Worked problems on a nanobody that binds a bacterial carrier domain

The surface covered here is one face of a small helical protein: a loop, the helix that follows it, and a few residues from neighbouring segments. The target is a carrier domain-containing protein from Bacteria. The binder is a nanobody, which reaches this face with its three CDR loops and some adjoining framework.

Target sequence: MEIKEKLALLEEEVLDMAAGELKPETALEDIDTWDSMAALSLIVLMEDKFSKKLTRDNLRTFVTVQDILNFMG
Starting nanobody sequence: QVQLQESGGGLVQAGGSLRLSCKASGITGDDFVMTWYRQAPGKERELVALISRSGRTRTVDSVKGRFTISRDNVQNTVYLEMNNLKPEDTAVYYCNALDILADIDYWGQGTQVTVSS

Predicted structure:
Amino acid sequence: MEIKEKLALLEEEVLDMAAGELKPETALEDIDTWDSMAALSLIVLMEDKFSKKLTRDNLRTFVTVQDILNFMG
Amino acid sequence: QVQLQESGGGLVQAGGSLRLSCKASGITGDDFVMTWYRQAPGKERELVALISRSGRTRTVDSVKGRFTISRDNVQNTVYLEMNNLKPEDTAVYYCNALDILADIDYWGQGTQVTVSS
Repeated sequence: MEIKEKLALLEEEVLDMAAGELKPETALEDIDTWDSMAALSLIVLMEDKFSKKLTRDNLRTFVTVQDILNFMG
Repeated sequence: QVQLQESGGGLVQAGGSLRLSCKASGITGDDFVMTWYRQAPGKERELVALISRSGRTRTVDSVKGRFTISRDNVQNTVYLEMNNLKPEDTAVYYCNALDILADIDYWGQGTQVTVSS
């Protein structure tokens, strides 16, 4: 899956953002919609689309969108 | 003191429907998500559906289109409507209140759902 497609999934399914707004370097703390619902939605997305089990320990290590993209592989 | 009480489980034939309820009290904080998890025998507990305080929802792909999560903020109750049930949906279903960014959660005692074919 291309990086543009990964960013689009995050915008649409996790963060409720307009297309094209996310960049890999964007800090999660700067995203207004990054809350517990977003984090849980990300866990669901990782299992459903990427077959990855995102743990709470993994989540604690994420600072930027790039960290999420790295986990996606 | 936080209390979560599930109800509505039972035995149902494949293709049938059940509605689970979770009555919640004592939750303080503005970033809790209400969730349903399930645990089948010999398996790990897995997330099924989520609903935010504002009413945004998400379900896992395996139950999408069959299960619907909703809430009644007057009654402080979260529902899981389960339609077109399959034997693989057999599990103990747990209500959970979770602020995952603060690493705080509360669990109900669980309600058994058994789907026979």

Residues are numbered sequentially along each chain, not by an antibody scheme. On the target, the loop T33, W34, D35 leads into the helix S36 to V44. E12, E13 and D16 form an acidic edge, and R56, L59 and R60 line another side. In the starting design, binder D31 (CDR1) hydrogen-bonds to S36, binder R56 and R58 (CDR2) pair with D35 and E13, and CDR3 lies over W34, S36, L40 and L59, with D103 and D105 near target R56. All structures and outcomes here are computed from models and their interface scores; none has been measured.

1. Q: I hope you don't mind my asking, but does D99N/L101F reduce how well the binder holds onto the target? Both mutations are in CDR3. D99 hydrogen-bonds to S36, and L101 touches W34, D35 and S36.
A: No, the predicted hold becomes firmer, and this is the new best design so far. N99 keeps only a slight contact with S36, while F101 lies against W34, D35 and L59. The larger aromatic side chain probably suits this greasy patch, though the two mutations are not separated.

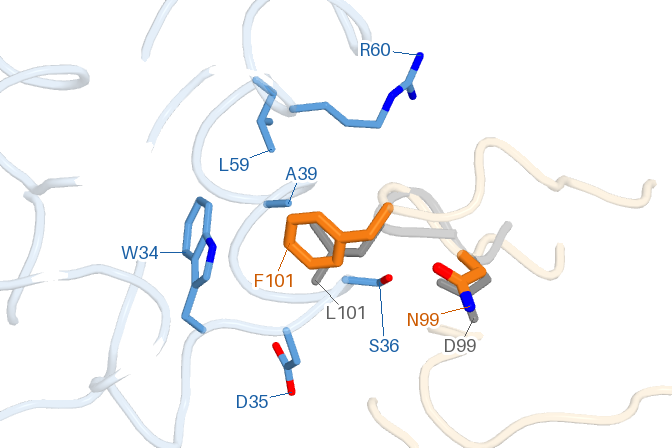
Close-up of D99N and L101F, with the old side chains gray, the new ones orange and target residues W34, D35, S36, A39, L59 and R60 blue. Here and below, any dashes link polar atoms that lie close in one sampled model; the text counts only contacts that most of the models share.

2. Q: Where does the D31R/V33H/I51M variant land relative to the best design so far? D31 makes several hydrogen bonds with S36 but sits close to D35, a like charge. V33 touches S36 and M37, and I51 (CDR2) only grazes M37.
A: Far below it, by prediction, so the mutations are dropped. The modelled complex is too uncertain to assign contacts to the new side chains. One possible reason is that positive R31 does not replace D31's bonding to S36, even though it removes the like charge near D35.

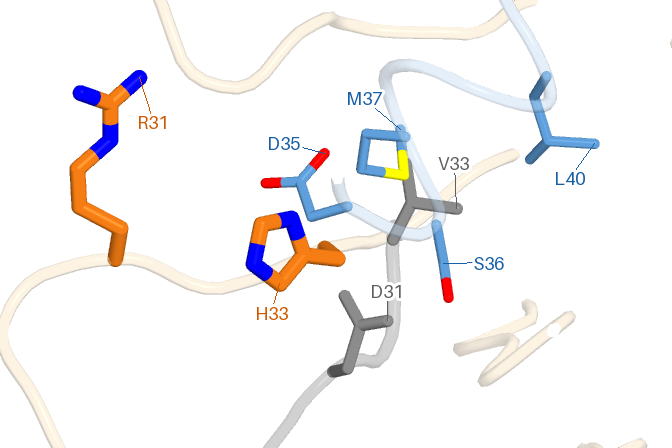
Close-up of D31R and V33H, with target residues D35, S36, M37 and L40.

3. Q: Which direction does the affinity for the target move with R58P/F101Q? R58 (CDR2) forms a salt bridge with E13 and hydrogen-bonds to its backbone. F101 covers W34, D35 and L59.
A: Sharply downward, by prediction; the best design so far stands. P58 has no lasting contact, Q101 only grazes W34 and S36, and the whole binder shifts, costing binder R56 its salt bridge with D35. Proline has no charge to offer E13 and glutamine has no aromatic ring, which probably both matter.

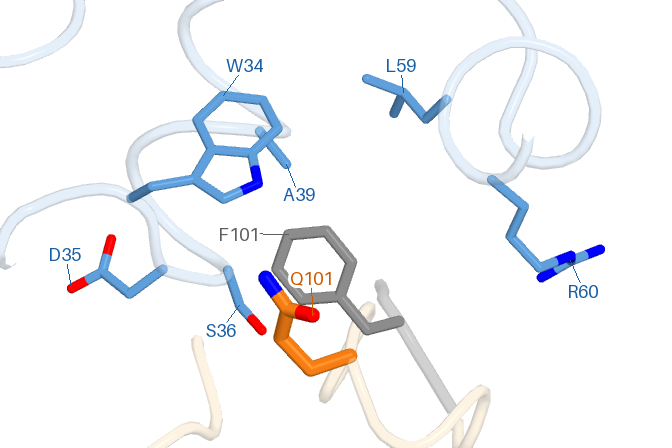
Close-up of F101Q, with target residues W34, D35, S36, A39, L59 and R60.

4. Q: Characterise the effect of T28L/R53D on binding to the target. T28 (CDR1) and R53 (CDR2) have no lasting contact with the target.
A: Favourable: binding is predicted to improve, and both mutations are carried forward. Neither L28 nor D53 touches the target either. Binder R56 gains a contact with T33, but the contacts do not really explain the gain.

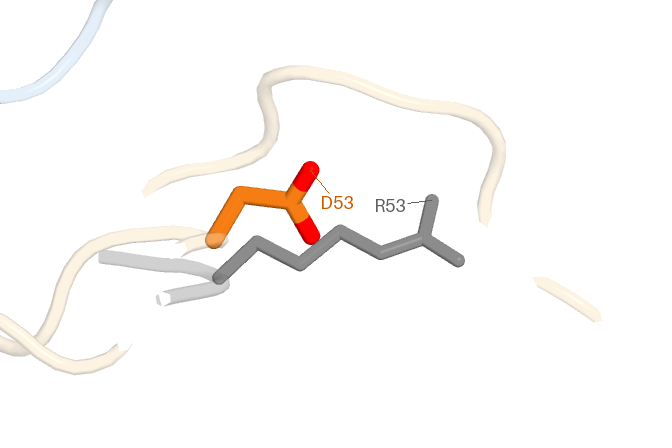
Close-up of R53D, where no target residue is close enough to be drawn.

5. Q: Does V33A/R58K reduce how well the binder holds onto the target? V33 touches S36 and M37. R58 now forms salt bridges with E13 and D16 and hydrogen-bonds to the backbone of E13.
A: No, the predicted hold is about the same, so the best design so far stays as it was. A33 keeps both of V33's contacts. K58 keeps the salt bridge with E13 but not the one with D16. Lysine retains the positive charge, which probably preserves much of arginine's role on this acidic edge.

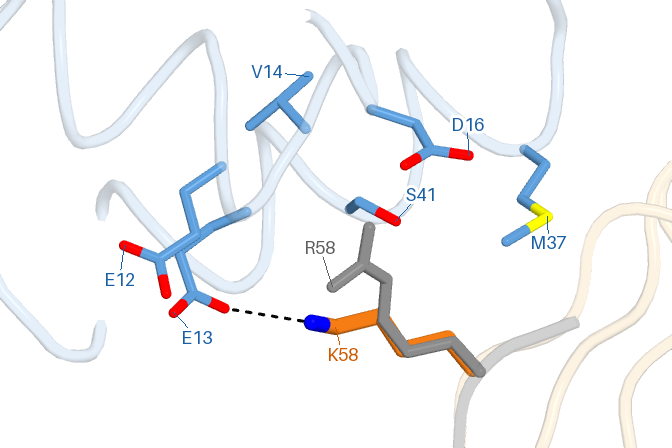
Close-up of R58K, with target residues E12, E13, V14, D16, M37 and S41.

6. Q: Where does the L98V/F101N variant land relative to the best design so far? L98 (CDR3) lightly touches S36, L40 and target R56, while F101 covers W34, D35, A39 and L59.
A: Far below it, by prediction, and it is not kept. V98 rests on L40, but N101 only grazes W34, D35 and S36. Asparagine is small and polar, a likely poor substitute for a ring on this surface, though L98V changes at the same time.

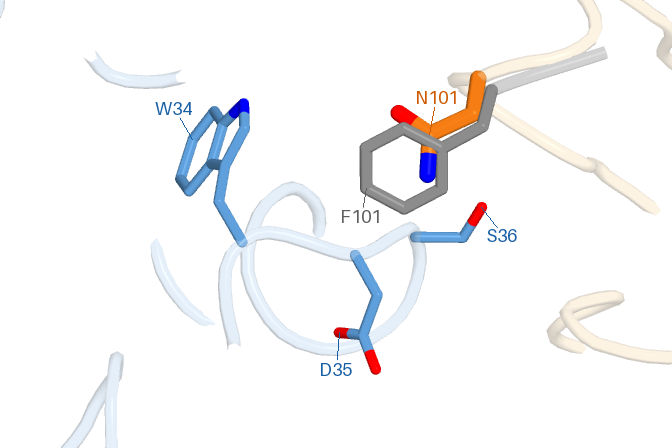
Close-up of F101N, with the old binder laid onto the new pose and target residues W34, D35 and S36.

7. Q: Which direction does the affinity move with N99D/F101L, which restores the starting residues at both positions? N99 makes slight contact with S36, and F101 covers W34, D35, A39 and L59.
A: Sharply downward, by prediction; the best design so far keeps N99 and F101. D99 regains its hydrogen bond to S36, but L101 touches only D35. The recovered bond evidently does not compensate, and the loss of aromatic contact is a plausible reason.

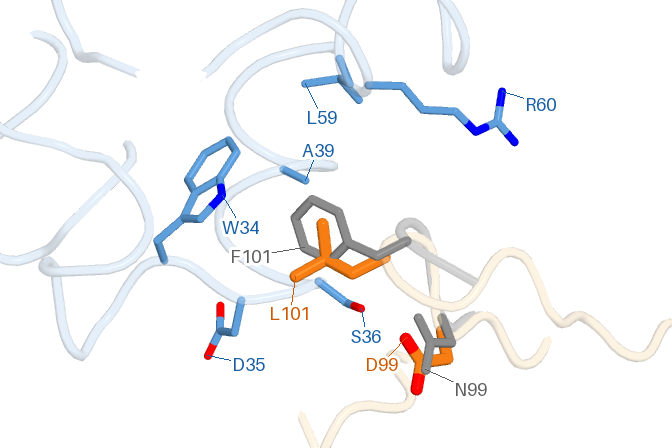
Close-up of N99D and F101L, with target residues W34, D35, S36, A39, L59 and R60.

8. Q: Characterise the effect of T57S/F101Y/D105Q on binding. T57 (CDR2) lightly touches M37, F101 covers W34, D35, A39 and L59, and D105 (CDR3) forms a salt bridge with target R56.
A: Unfavourable: binding is predicted to suffer badly, and the design is dropped. S57 behaves like T57, Y101 keeps only D35 and A39, and Q105 has no lasting contact. Glutamine is uncharged, so it cannot replace the salt bridge; how much each mutation costs is unknown.

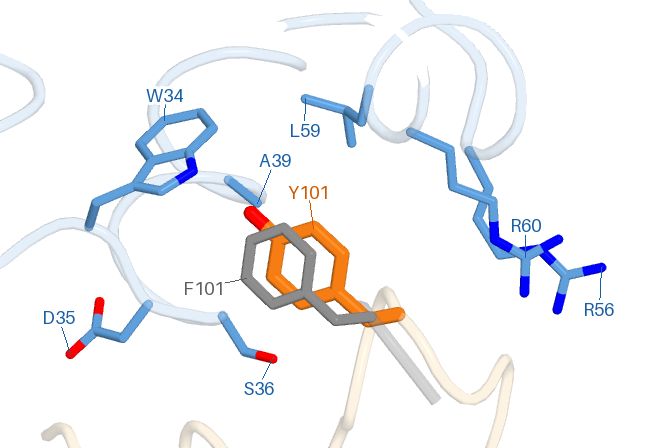
Close-up of F101Y, with target residues W34, D35, S36, A39, R56, L59 and R60.

9. Q: Does S52F/D105Y reduce how well the binder holds on? S52 (CDR2) touches M37, and D105 pairs with target R56.
A: Yes, the predicted hold is greatly reduced, and the best design so far is unchanged. F52 still touches M37, but Y105 only grazes target R56, and binder R56 loses its contacts with T33 and its salt bridge with D35. Replacing an acid with a neutral side chain beside target R56 is a likely part of the cost.

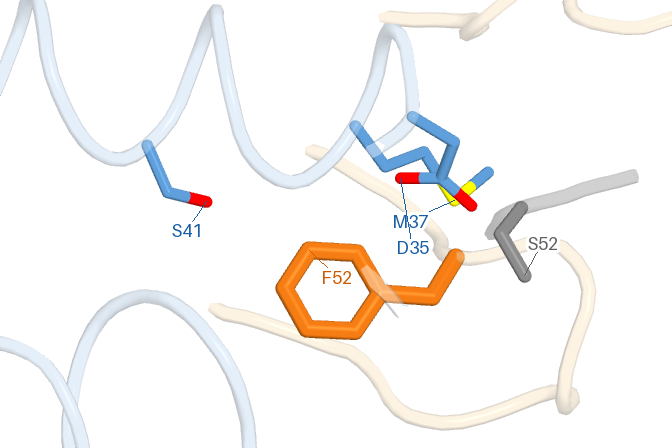
Close-up of S52F, with target residues D35, M37 and S41.

10. Q: Where does the D31A/I100M/F101W variant land? D31 hydrogen-bonds to S36, I100 (CDR3) touches S36, A39 and L40 and makes backbone hydrogen bonds to S36 and R60, and F101 covers W34, D35, A39 and L59.
A: Far below the best design so far, by prediction, so it is set aside. A31 barely meets S36, M100 loses L40 and the bond to R60, and W101 keeps only W34 and D35. Alanine's side chain cannot hydrogen-bond to S36, which probably contributes.

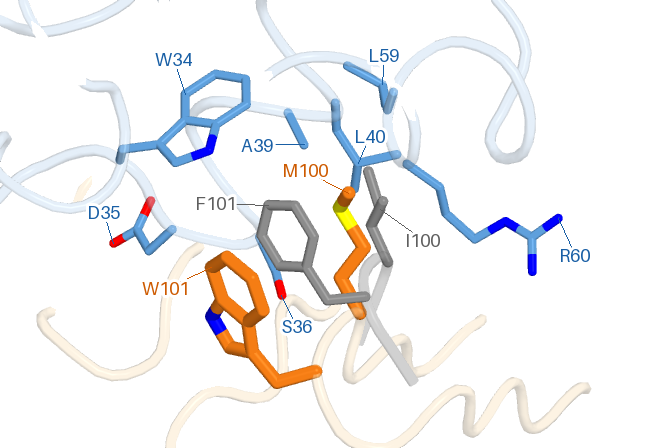
Close-up of I100M and F101W, with target residues W34, D35, S36, A39, L40, L59 and R60.

11. Q: Which direction does the affinity move with I100D/F101Y? I100 touches S36, A39 and L40, and F101 covers W34, D35, A39 and L59.
A: Sharply downward, by prediction; neither mutation is kept. D100 gains a salt bridge with R60 and Y101 a hydrogen bond to the backbone of W34, yet the contacts with A39, L40 and L59 disappear. The new polar links probably do not repay the lost hydrophobic contact.

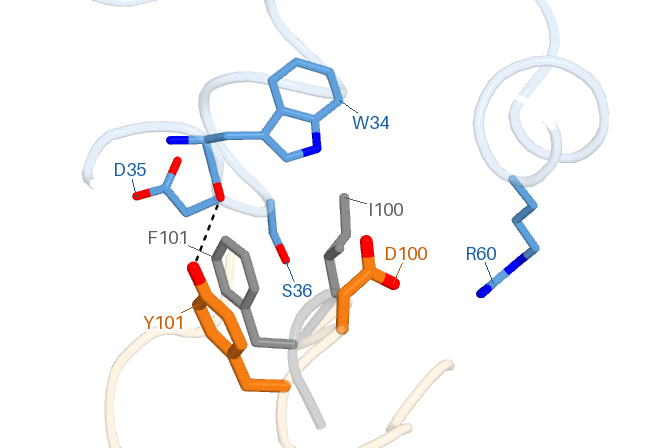
Close-up of I100D and F101Y, with the old binder laid onto the new pose and target residues W34, D35, S36 and R60.

12. Q: Characterise the effect of V33A/I51M/L98V on binding. V33 touches S36 and M37, I51 grazes M37, and L98 lightly touches S36, L40 and target R56.
A: Favourable: binding is predicted to improve, and all three mutations join the best design so far. A33, M51 and V98 keep the contacts of the residues they replace, while I100 gains one with target R56. That is a thin explanation, and the credit cannot be divided.

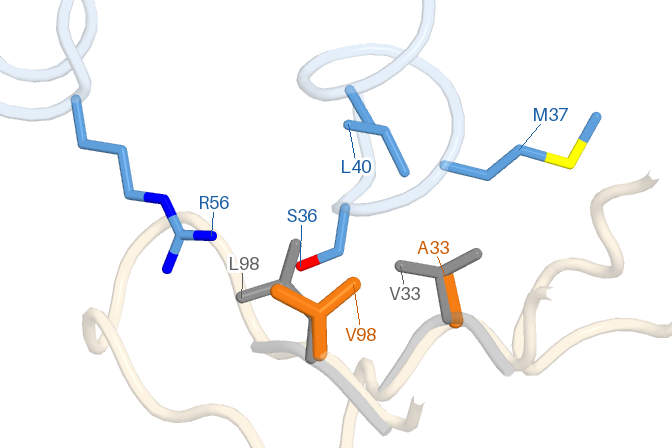
Close-up of V33A and L98V, with target residues S36, M37, L40 and R56.

13. Q: Does L50I/R58Q/I100G reduce how well the binder holds on? L50 (CDR2) touches M37 and L40. R58 pairs with D16 and hydrogen-bonds to the backbone of E12 and E13. I100 touches S36, A39, L40, R56 and L59.
A: Yes, the predicted hold is greatly reduced, and the mutations are dropped. I50 keeps its contacts, Q58 hydrogen-bonds to S41 instead, and G100 retains only a backbone hydrogen bond to S36. Glycine has no side chain to cover the hydrophobic surface, a likely contributor.

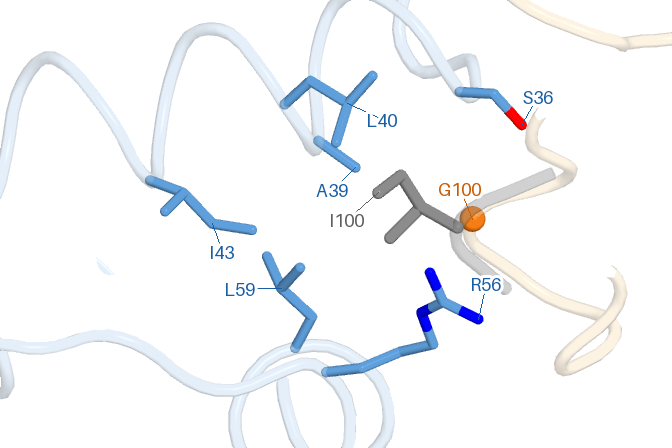
Close-up of I100G, with target residues S36, A39, L40, I43, R56 and L59.

14. Q: Where does the R58Q/N99W variant land? R58 pairs with D16 and bonds to the backbone of E12 and E13, and N99 lightly touches S36 and target R56.
A: Below the best design so far, by prediction, which therefore stays. Q58 again bonds to S41, W99 only grazes S36, and D31 loses its side-chain hydrogen bond to the backbone of S36. Uncharged glutamine cannot form the salt bridge with D16, a probable part of the loss.

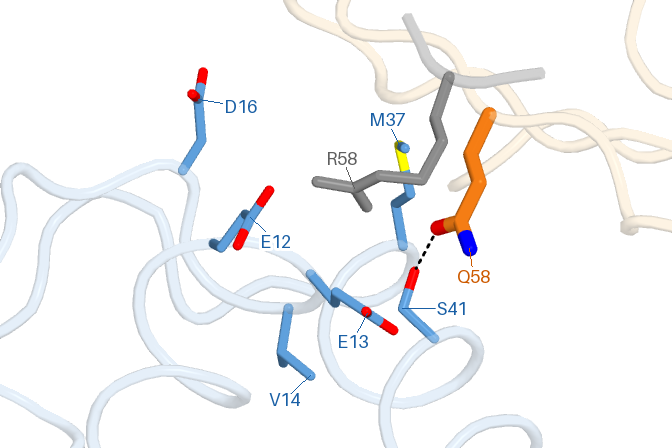
Close-up of R58Q, with target residues E12, E13, V14, D16, M37 and S41.

15. Q: Which direction does the affinity move with I100S/F101W? I100 touches S36, A39, L40, R56 and L59, and F101 covers W34, D35, A39 and L59.
A: Sharply downward, by prediction, and neither mutation is kept. W101 keeps all of F101's contacts and adds a backbone hydrogen bond to R60. S100 gains a hydrogen bond to S36 but touches nothing else. This suggests that the missing hydrophobic bulk at position 100 is costly, without clearing W101.

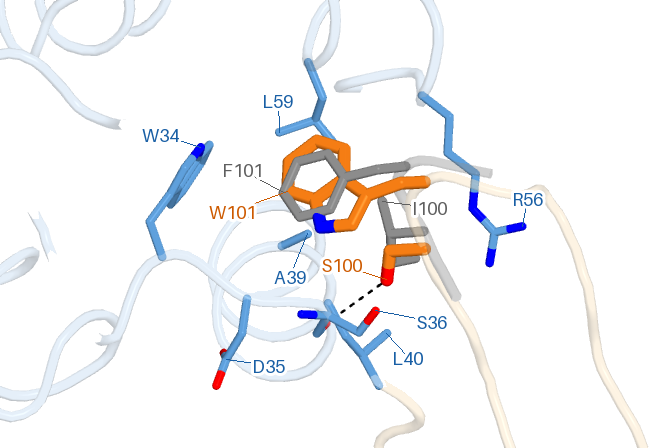
Close-up of I100S and F101W, with target residues W34, D35, S36, A39, L40, R56 and L59.

16. Q: Characterise the effect of L50I/N99Q/F101A on binding. L50 touches M37 and L40, N99 lightly meets S36 and target R56, and F101 covers W34, D35, A39 and L59.
A: Unfavourable: binding is predicted to suffer badly, and the best design so far stands. I50 keeps its contacts and Q99 still grazes S36, but A101 barely reaches R60. Alanine is probably too small to cover the patch that phenylalanine fills.

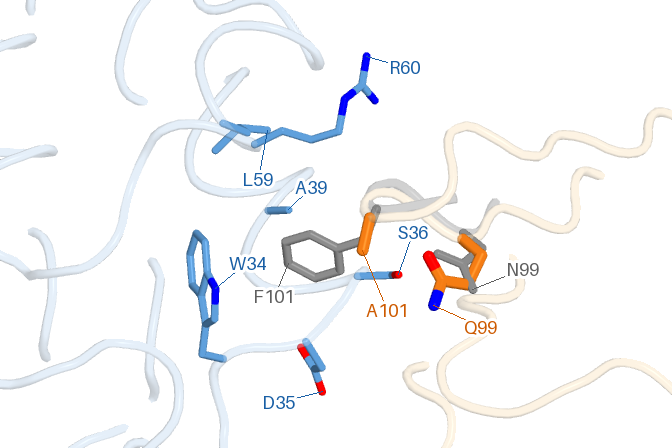
Close-up of N99Q and F101A, with target residues W34, D35, S36, A39, L59 and R60.

The overall best is therefore the design from problem 12, which carries T28L, V33A, I51M, R53D, L98V, D99N and L101F. It is predicted to be far better than the start.

Final nanobody sequence: QVQLQESGGGLVQAGGSLRLSCKASGILGDDFAMTWYRQAPGKERELVALMSDSGRTRTVDSVKGRFTISRDNVQNTVYLEMNNLKPEDTAVYYCNAVNIFADIDYWGQGTQVTVSS

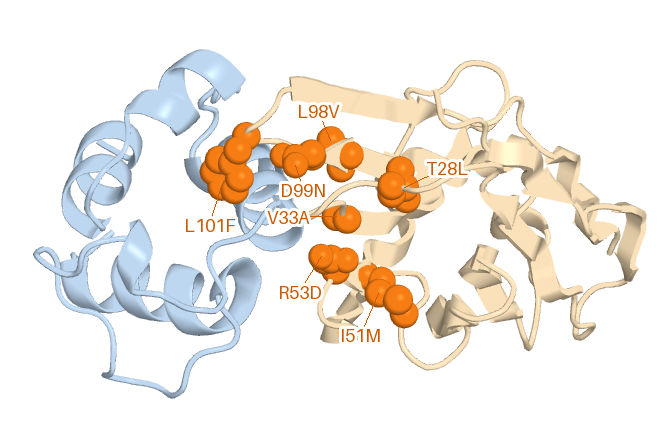
The whole final complex, with the target pale blue, the binder pale orange and the side chains that differ from the start shown as orange spheres.

What does this target want from a binder? The predictions favor phenylalanine at binder position 101, against W34, D35, A39 and L59. Leucine, tyrosine, tryptophan, glutamine, asparagine and alanine all appear there in much weaker designs, though always alongside other mutations. Position 100 favors isoleucine, whose hydrophobic side chain spans S36, A39 and L40; designs with methionine, aspartate, serine or glycine all fall far behind, again never alone. Position 58 favors a positive charge facing E13 and D16: lysine is tolerated, while designs with glutamine or proline lose ground. An acid at 105 suits target R56, and D31 is best kept for its bonds to S36 despite the nearby D35. Binder R56, never mutated, pairs with D16 and D35, and several weak designs lose some of those contacts. Position 33 needs little bulk, since alanine keeps valine's contacts. The gains that include positions 28 and 53 come without direct contact, so their cause remains open. Above all, the predictions advise against trading the hydrophobic cover at 100 and 101 for small or polar side chains, even when these bring new hydrogen bonds or a salt bridge.